Let's start with the chemical problem. The target is a bacterial UDP-glucose 6-dehydrogenase, the enzyme that oxidizes UDP-glucose to UDP-glucuronate, and the sequence shown may be only one domain of it. The site mixes charges: acidic Glu77, Glu80 and Glu104 lie near basic Arg50, Arg52 and Arg105, with Met72 offering a greasy patch. A binder has to pair those charges and still bury some hydrophobic surface.

Target sequence: MVDKLLDLCGGSFNGKTVAVLGVTFKPNTDDMRDAPALTIVPALVGGGARVRTVDPQGRREGEALLPGVSWMDDPYEAAEGADLLVVLTEWNEFRALDLSALSERMSVPRMADLRNVYAPEDARRAGFEAYDSIGRVGYGSET

Our binder is an antibody Fv. Residues are numbered straight along each chain, not by an antibody scheme.

Starting heavy and light chains: VH: EVQLQQSGPELVKPGASVKVSCKASGYLSTNAYIYWVKQNHGESLEWIAYIFDVDGQTFYNQKFQGKATVTLDKSSSTAFMHLNSLTSEDSAVYYCARSRLTSEFWGQGTLVTVSA VL: QAVVTQESALTTSPGETVTLTCRSSTGAVRSSRYVNWVQEKPDHLFSGLIGVNNKRYPGVPARFSGSLTGDKAVLTITGAQTEDEAIYFCALRPRMRFVFGGGTKLTVL

Computed backbone of the complex, before any changes:
Amino acid sequence: MVDKLLDLCGGSFNGKTVAVLGVTFKPNTDDMRDAPALTIVPALVGGGARVRTVDPQGRREGEALLPGVSWMDDPYEAAEGADLLVVLTEWNEFRALDLSALSERMSVPRMADLRNVYAPEDARRAGFEAYDSIGRVGYGSET
Amino acid sequence: EVQLQQSGPELVKPGASVKVSCKASGYLSTNAYIYWVKQNHGESLEWIAYIFDVDGQTFYNQKFQGKATVTLDKSSSTAFMHLNSLTSEDSAVYYCARSRLTSEFWGQGTLVTVSA
Amino acid sequence: QAVVTQESALTTSPGETVTLTCRSSTGAVRSSRYVNWVQEKPDHLFSGLIGVNNKRYPGVPARFSGSLTGDKAVLTITGAQTEDEAIYFCALRPRMRFVFGGGTKLTVL
């Protein structure tokens, strides 16, 4: 998973701004046990990224477990100026997001959809220049 | 209600630098960003740069790259814009604004005059 | 490079409805562009009016409304008042490239 994020960022997190949507293990909980965020977020922070996190219920537990991040309430504000959008929990609130509005606020609109919340075609139509996911063929990465 | 107070007018020589301050008071959300605007003689506005309160990320208008540097002192809730190597073309009124998706507040402006 | 175009001046009377427009040279103004409107009153008094295309900021009178129509953003003042005499700027920020329009001077006689 971290390698997919590195590829989308051109091989380095240093100086990148990353918006992370979801930190809990699954939607409708504040439980973070075994959540992918426990591996991915520290890798982003340790790599020199500015990390902005949004989770409907996971902030209280996440504040202790994920040091070095900025907690935000609004996905569109979190995405503003970002170089990468990362989806780690398939909250229903995220399914309803306007992808065009997200991409237009980003500095470089790239998406890592690690819960397969969005179709690659929808991300492309919304203006995301690069997309990767789990078990699907991405686009926009260099090869 | 958020209020923004900018530093007073500056009269400086060509080649000098100036640092304009923008102090915020009231209830402040960290989801906000501060942006800086130059108002030219014909009343036109140019965006200079902005800085995010939450993590200090900055963005610059390419025209002002190398001319302007923006910073934020979180402890004093004060944003700064430093302009270097001033010429007469930099004479203008400069504004700060504190913005988010749900609100926007403006400072009163700072007159910068570059006089030979 | 985007150019944002507004009417240079409009005149209206108290009680009339007036429409100010905002266009981008780089194409249609869509909801994803997040158009903002700013008012400049005399003595360089700036106030944010509308963000996110159509969201009035707190304290802005209900007579102000924003919308998107076809290829332009629109600010409508329904029942203009003499204190609405001001310069109105629109701003676009696609991909962090913040661009102001030239401003519309509204006269209310």

In the starting model, heavy Asp55 forms a salt bridge with target Arg52, heavy Arg100 pairs with Glu77, and light Arg93 pairs with Glu80. Every structure and every binding change here comes from a prediction model's view of the interface; nothing was measured in a lab.

## Variant 1: heavy leucine 101

The edit is heavy leucine 101 to tyrosine, in CDR-H3. The leucine touches target Glu77 and Arg105, and its backbone hydrogen-bonds to Glu77.

When this edit is modeled, the complex with the target is predicted to be destabilized. Tyr101 keeps the backbone hydrogen bond and the Glu77 contact but loses Arg105, which may explain the decline. The parent sequence stays as it was.

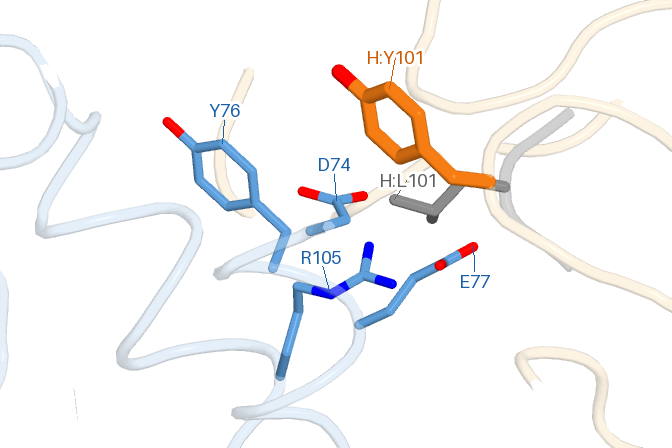
Heavy leucine 101 to tyrosine, old side chain gray and new one orange, with target Asp74, Tyr76, Glu77 and Arg105 in blue. Here and below, any dashes link polar atoms that lie close in one sampled model; a bond that most other predictions lack is treated as absent in the text.

## Variant 2: heavy glutamine 57 and leucine 101

Two edits come together: heavy glutamine 57 to tyrosine, in CDR-H2, and again heavy leucine 101 to tyrosine. Gln57 hydrogen-bonds to target Thr17, Arg52 and the backbone of Gly81. Leu101 sits as before.

Affinity annotation for the pair: a predicted improvement over the parent sequence. Tyr57 gives up those hydrogen bonds and lies against Arg50 and Gly81, while Tyr101 now reaches Asp74 as well as Glu77. Since tyrosine 101 alone is predicted to weaken binding, the gain seems to need Tyr57, perhaps for its aromatic surface. Tyrosine 57 alone is untested. Both edits carry forward.

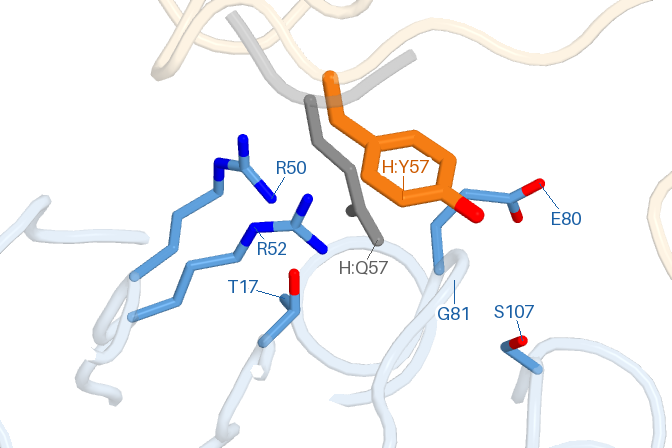
Heavy glutamine 57 to tyrosine, with target Thr17, Arg50, Arg52, Glu80, Gly81 and Ser107.

## Variant 3: heavy valine 54 and tyrosine 57, light arginine 95

The edits are heavy valine 54 to isoleucine, heavy tyrosine 57 to serine, and light arginine 95 to leucine. Val54 touches target Ser70 and Met72, Tyr57 touches Arg50 and Gly81, and the light arginine's side chain hydrogen-bonds to the backbone of Ser103.

This variant is predicted to bind the target far less tightly than the parent sequence. The model finds no trustworthy placement, so there are no new contacts to read. Losing an aromatic ring and a charged side chain may both hurt, but the edits can't be separated. The parent stands.

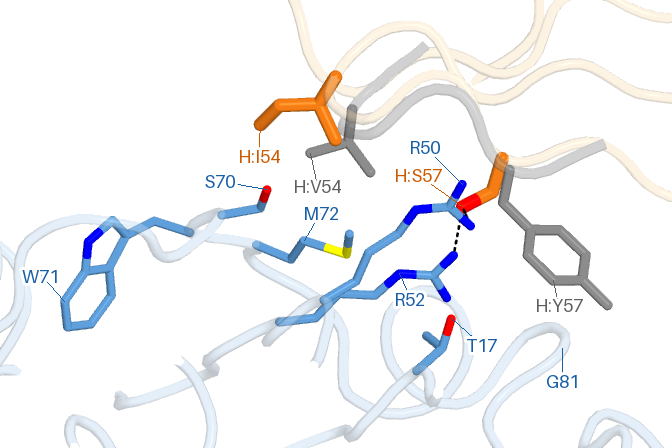
Heavy tyrosine 57 to serine and valine 54 to isoleucine, with target Thr17, Arg50, Arg52, Ser70, Trp71, Met72 and Gly81.

## Variant 4: heavy tyrosines 50 and 101, light arginine 30

Here we have heavy tyrosine 50 to histidine, heavy tyrosine 101 to tryptophan, and light arginine 30 to glycine. Tyr50 hydrogen-bonds to target Glu80, Tyr101 touches Asp74 and Glu77, and light Arg30 has no steady contact.

The variant is predicted to lose a great deal of affinity. Again the pose is unreliable. Tryptophan's extra bulk at 101 is one possible cause, but the bundle hides which edit matters. Nothing carries forward.

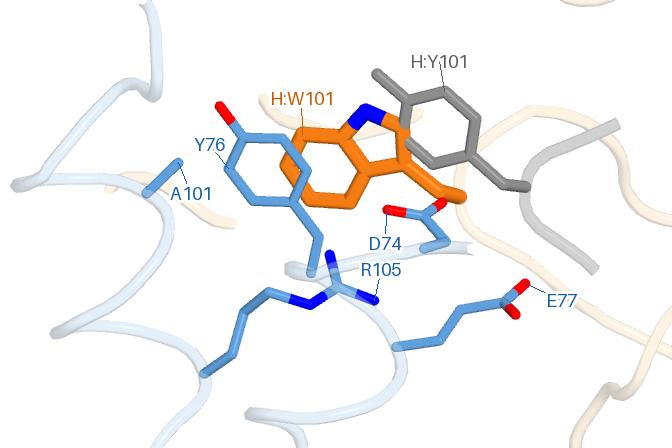
Heavy tyrosine 101 to tryptophan, with target Asp74, Tyr76, Glu77, Ala101 and Arg105.

## Variant 5: heavy aspartate 55

A single edit: heavy aspartate 55 to glutamate, in CDR-H2. The aspartate forms salt bridges with target Arg50 and Arg52.

For binding to the target, this edit is predicted to be strongly detrimental. The model offers no dependable new contacts. The charge is unchanged and only the side chain is longer, so length probably matters here. Aspartate stays in the parent sequence.

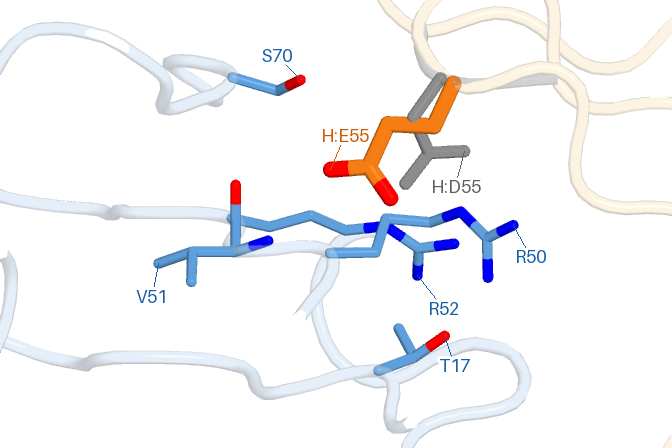
Heavy aspartate 55 to glutamate, the variant laid onto the earlier design's pose, with target Thr17, Arg50, Val51, Arg52 and Ser70.

## Variant 6: light serine 32, tyrosine 34 and arginine 95

Three light-chain edits: serine 32 to tyrosine, tyrosine 34 to tryptophan, and arginine 95 to phenylalanine. Ser32 has no steady contact, Tyr34 touches target Ala101, and Arg95 hydrogen-bonds through its side chain to the backbone of Ser103.

When the three are modeled together, the complex is predicted to be severely destabilized, with no clear binding pose. Added aromatic bulk may crowd this side, though the responsible edit can't be named. The parent is unchanged.

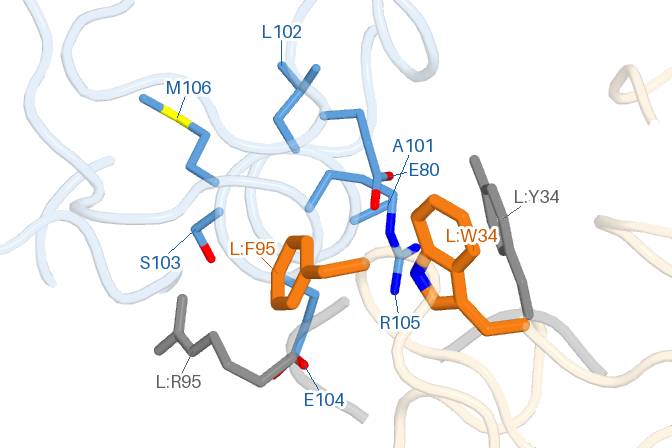
Light tyrosine 34 to tryptophan and arginine 95 to phenylalanine, the variant laid onto the earlier design's pose, with target Glu80, Ala101, Leu102, Ser103, Glu104, Arg105 and Met106.

## Variant 7: heavy asparagine 31

One edit, in CDR-H1: heavy asparagine 31 to arginine. The asparagine rests against target Met72.

Affinity annotation: a large predicted decline from the parent sequence. No new contact can be trusted. A long, charged side chain is probably a poor match for a methionine. Asparagine remains.

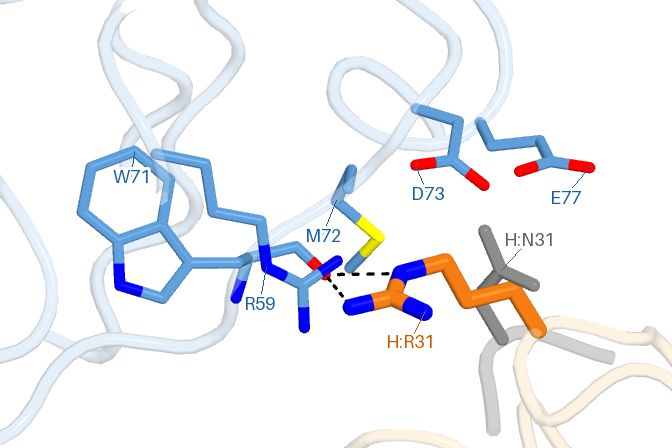
Heavy asparagine 31 to arginine, with target Arg59, Trp71, Met72, Asp73 and Glu77.

## Variant 8: heavy tyrosine 33

Again a single edit: heavy tyrosine 33 to phenylalanine, which removes one hydroxyl. The tyrosine hydrogen-bonds to target Glu80 and lies against it.

This variant is predicted to bind the target more tightly than the parent sequence. Phe33 touches both Glu77 and Glu80. Tyr50 still hydrogen-bonds to Glu80, so the lost hydroxyl may simply be dispensable. Phenylalanine 33 joins the parent sequence.

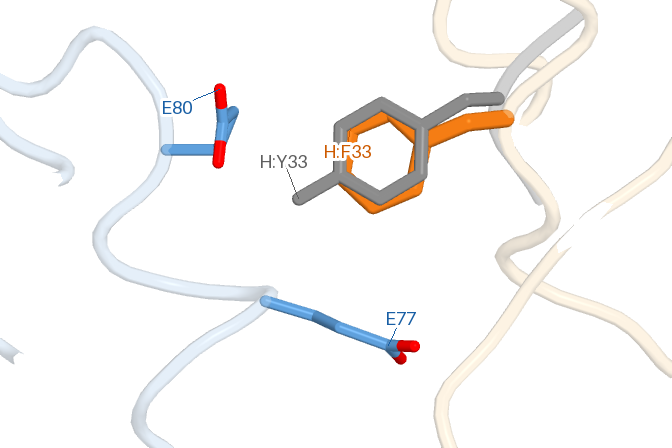
Heavy tyrosine 33 to phenylalanine, with target Glu77 and Glu80.

## Variant 9: light tyrosine 34

The same kind of edit on the other chain: light tyrosine 34 to phenylalanine. The tyrosine touches target Ala101.

The variant is predicted to keep its affinity. Phe34 touches Ala101 and Glu104, while heavy Phe52 loses its contact with Glu77. The ring is retained and the hydroxyl had no steady partner, which fits a neutral result. The parent keeps tyrosine.

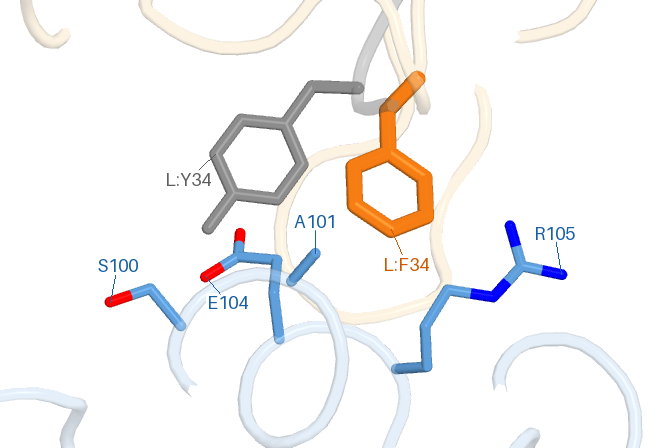
Light tyrosine 34 to phenylalanine, with target Ser100, Ala101, Glu104 and Arg105.

## Variant 10: heavy phenylalanine 52, light valine 52 and arginine 93

The edits are heavy phenylalanine 52 to tyrosine, light valine 52 to proline, and light arginine 93 to tyrosine. Phe52 touches target Arg52, Met72 and Glu77. Light Val52 touches nothing steadily. Arg93 pairs with Glu80, despite sitting near the like charge of Arg105.

For binding to the target, this combination is predicted to be strongly detrimental. The binder moves to a different pose, where heavy Tyr52 hydrogen-bonds to the backbone of Arg95 and Val117 and neither edited light residue has a steady contact. Losing arginine's charge pairing may contribute, but blame can't be divided. The parent stands.

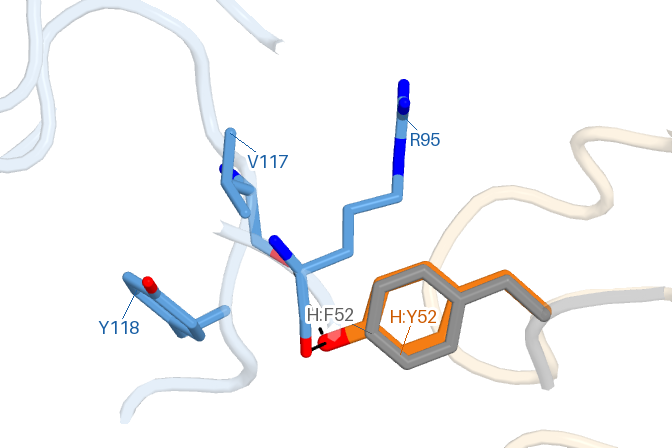
Heavy phenylalanine 52 to tyrosine, the old binder laid onto the new pose, with target Arg95, Val117 and Tyr118.

## Variant 11: heavy phenylalanine 33, tyrosine 50 and valine 54

Three heavy-chain edits: phenylalanine 33 to tryptophan, tyrosine 50 to glutamine, and valine 54 to glycine. Phe33 touches target Glu77 and Glu80, Tyr50 hydrogen-bonds to Glu80, and Val54 covers Met72.

When these are modeled, the complex is predicted to be heavily destabilized, and its pose is uncertain. Glycine has no side chain to cover the methionine, a plausible part of the loss, but only a part we can guess at. No edit is kept.

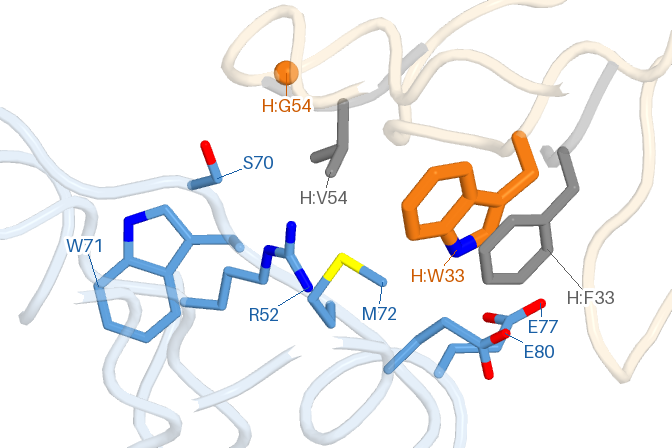
Heavy phenylalanine 33 to tryptophan and valine 54 to glycine, with target Arg52, Ser70, Trp71, Met72, Glu77 and Glu80.

## Variant 12: light serine 32, arginine 95 and methionine 96

The light-chain edits are serine 32 to alanine, arginine 95 to lysine, and methionine 96 to arginine. Ser32 has no steady contact, Arg95 makes a backbone hydrogen bond to target Glu104, and Met96 touches Gly81, Arg105, Met106 and Ser107.

Affinity annotation: a predicted improvement over the parent sequence. Ala32 still touches nothing, and Lys95 keeps its backbone bond. Arg96 now reaches Glu80 and hydrogen-bonds to the backbone of Arg105. Positive charge near Glu80 may help, though the three edits were never tested apart. All three carry forward.

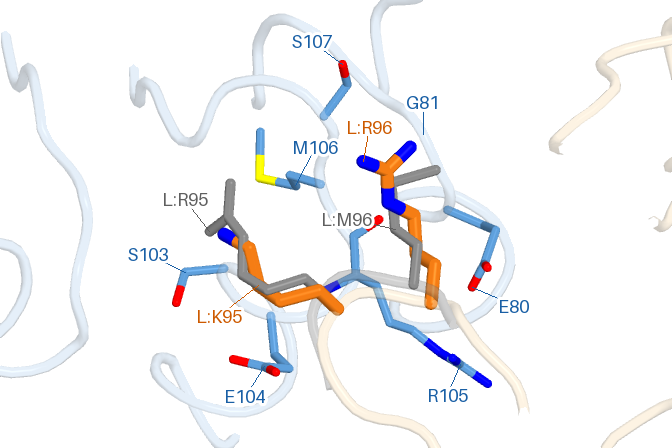
Light methionine 96 to arginine and arginine 95 to lysine, with target Glu80, Gly81, Ser103, Glu104, Arg105, Met106 and Ser107.

## Variant 13: heavy tyrosines 57 and 101

Two edits: heavy tyrosine 57 to serine and heavy tyrosine 101 to leucine. Tyr57 touches target Gly81; Tyr101 touches Asp74 and Glu77 and makes a backbone hydrogen bond to Glu77.

This variant is predicted to bind the target far less tightly than the parent sequence. Ser57 hydrogen-bonds to Arg52, and Leu101 keeps only its backbone bond. Light Arg96 even gains a salt bridge with Glu80. The lost aromatic surface probably outweighs these gains. Both tyrosines stay.

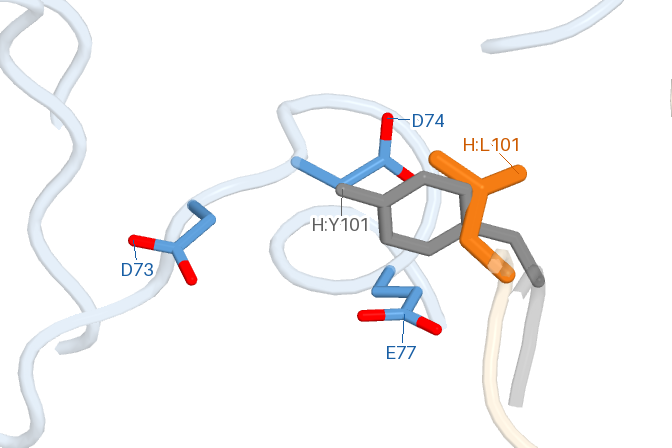
Heavy tyrosine 101 to leucine, with target Asp73, Asp74 and Glu77.

## Variant 14: light arginine 93 and phenylalanine 98

The edits are light arginine 93 to serine and light phenylalanine 98 to tryptophan. Arg93 forms a salt bridge with target Glu80, near Arg105; Phe98 has no steady contact.

The variant is predicted to lose affinity. Ser93 hydrogen-bonds to Arg105, and Trp98 only grazes it. Leaving Glu80 without this charged partner is a likely cost, though the tryptophan's share is unknown. The parent sequence is unchanged.

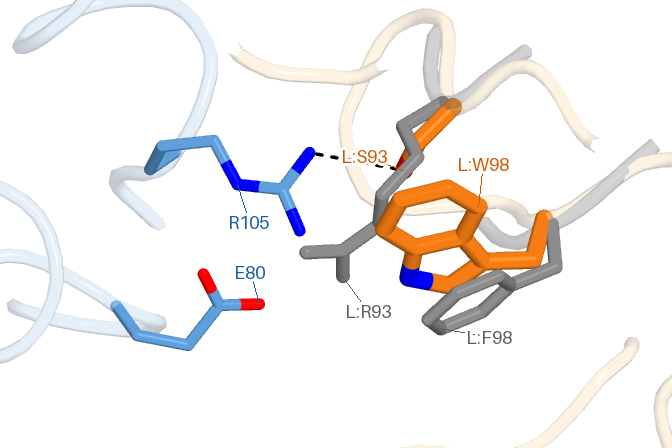
Light arginine 93 to serine and phenylalanine 98 to tryptophan, with target Glu80 and Arg105.

## What this target wants

The best design is therefore the parent from variant 12, predicted to bind far better than the start. It carries heavy Phe33, Tyr57 and Tyr101, and light Ala32, Lys95 and Arg96.

Final heavy and light chains: VH: EVQLQQSGPELVKPGASVKVSCKASGYLSTNAFIYWVKQNHGESLEWIAYIFDVDGYTFYNQKFQGKATVTLDKSSSTAFMHLNSLTSEDSAVYYCARSRYTSEFWGQGTLVTVSA VL: QAVVTQESALTTSPGETVTLTCRSSTGAVRSARYVNWVQEKPDHLFSGLIGVNNKRYPGVPARFSGSLTGDKAVLTITGAQTEDEAIYFCALRPKRRFVFGGGTKLTVL

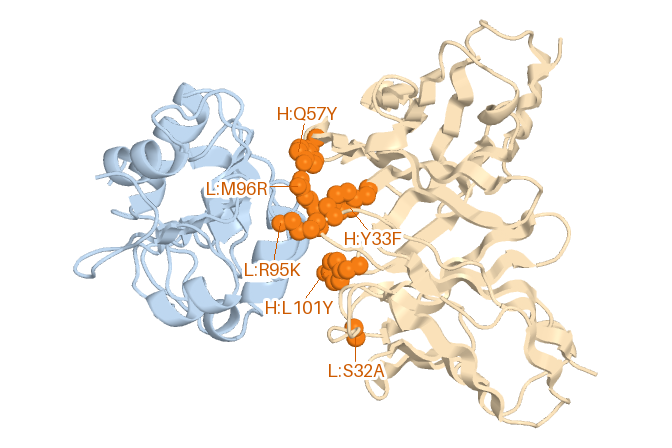
The whole final complex, target pale blue and binder pale orange, with side chains that differ from the start as orange spheres.

The predictions favor a short acid at heavy 55 facing Arg50 and Arg52, and a small polar residue at heavy 31 by Met72; glutamate and arginine there, each tested alone, fare badly. At heavy 33, phenylalanine beats tyrosine. Tyrosines at heavy 57 and 101 look best as a pair. On the light chain, arginines at 93 and 96 suit acidic Glu80, though the evidence comes from combined edits. Light 34 accepts tyrosine or phenylalanine equally.

Heavy Tyr50, Phe52 and Val54 also line the interface, and every combination that changed them is predicted to do much worse, so leaving them alone is the cautious choice. What to avoid is altering the charge pairs or stripping aromatic surface from the heavy chain. Whether any of these designs truly binds remains unknown.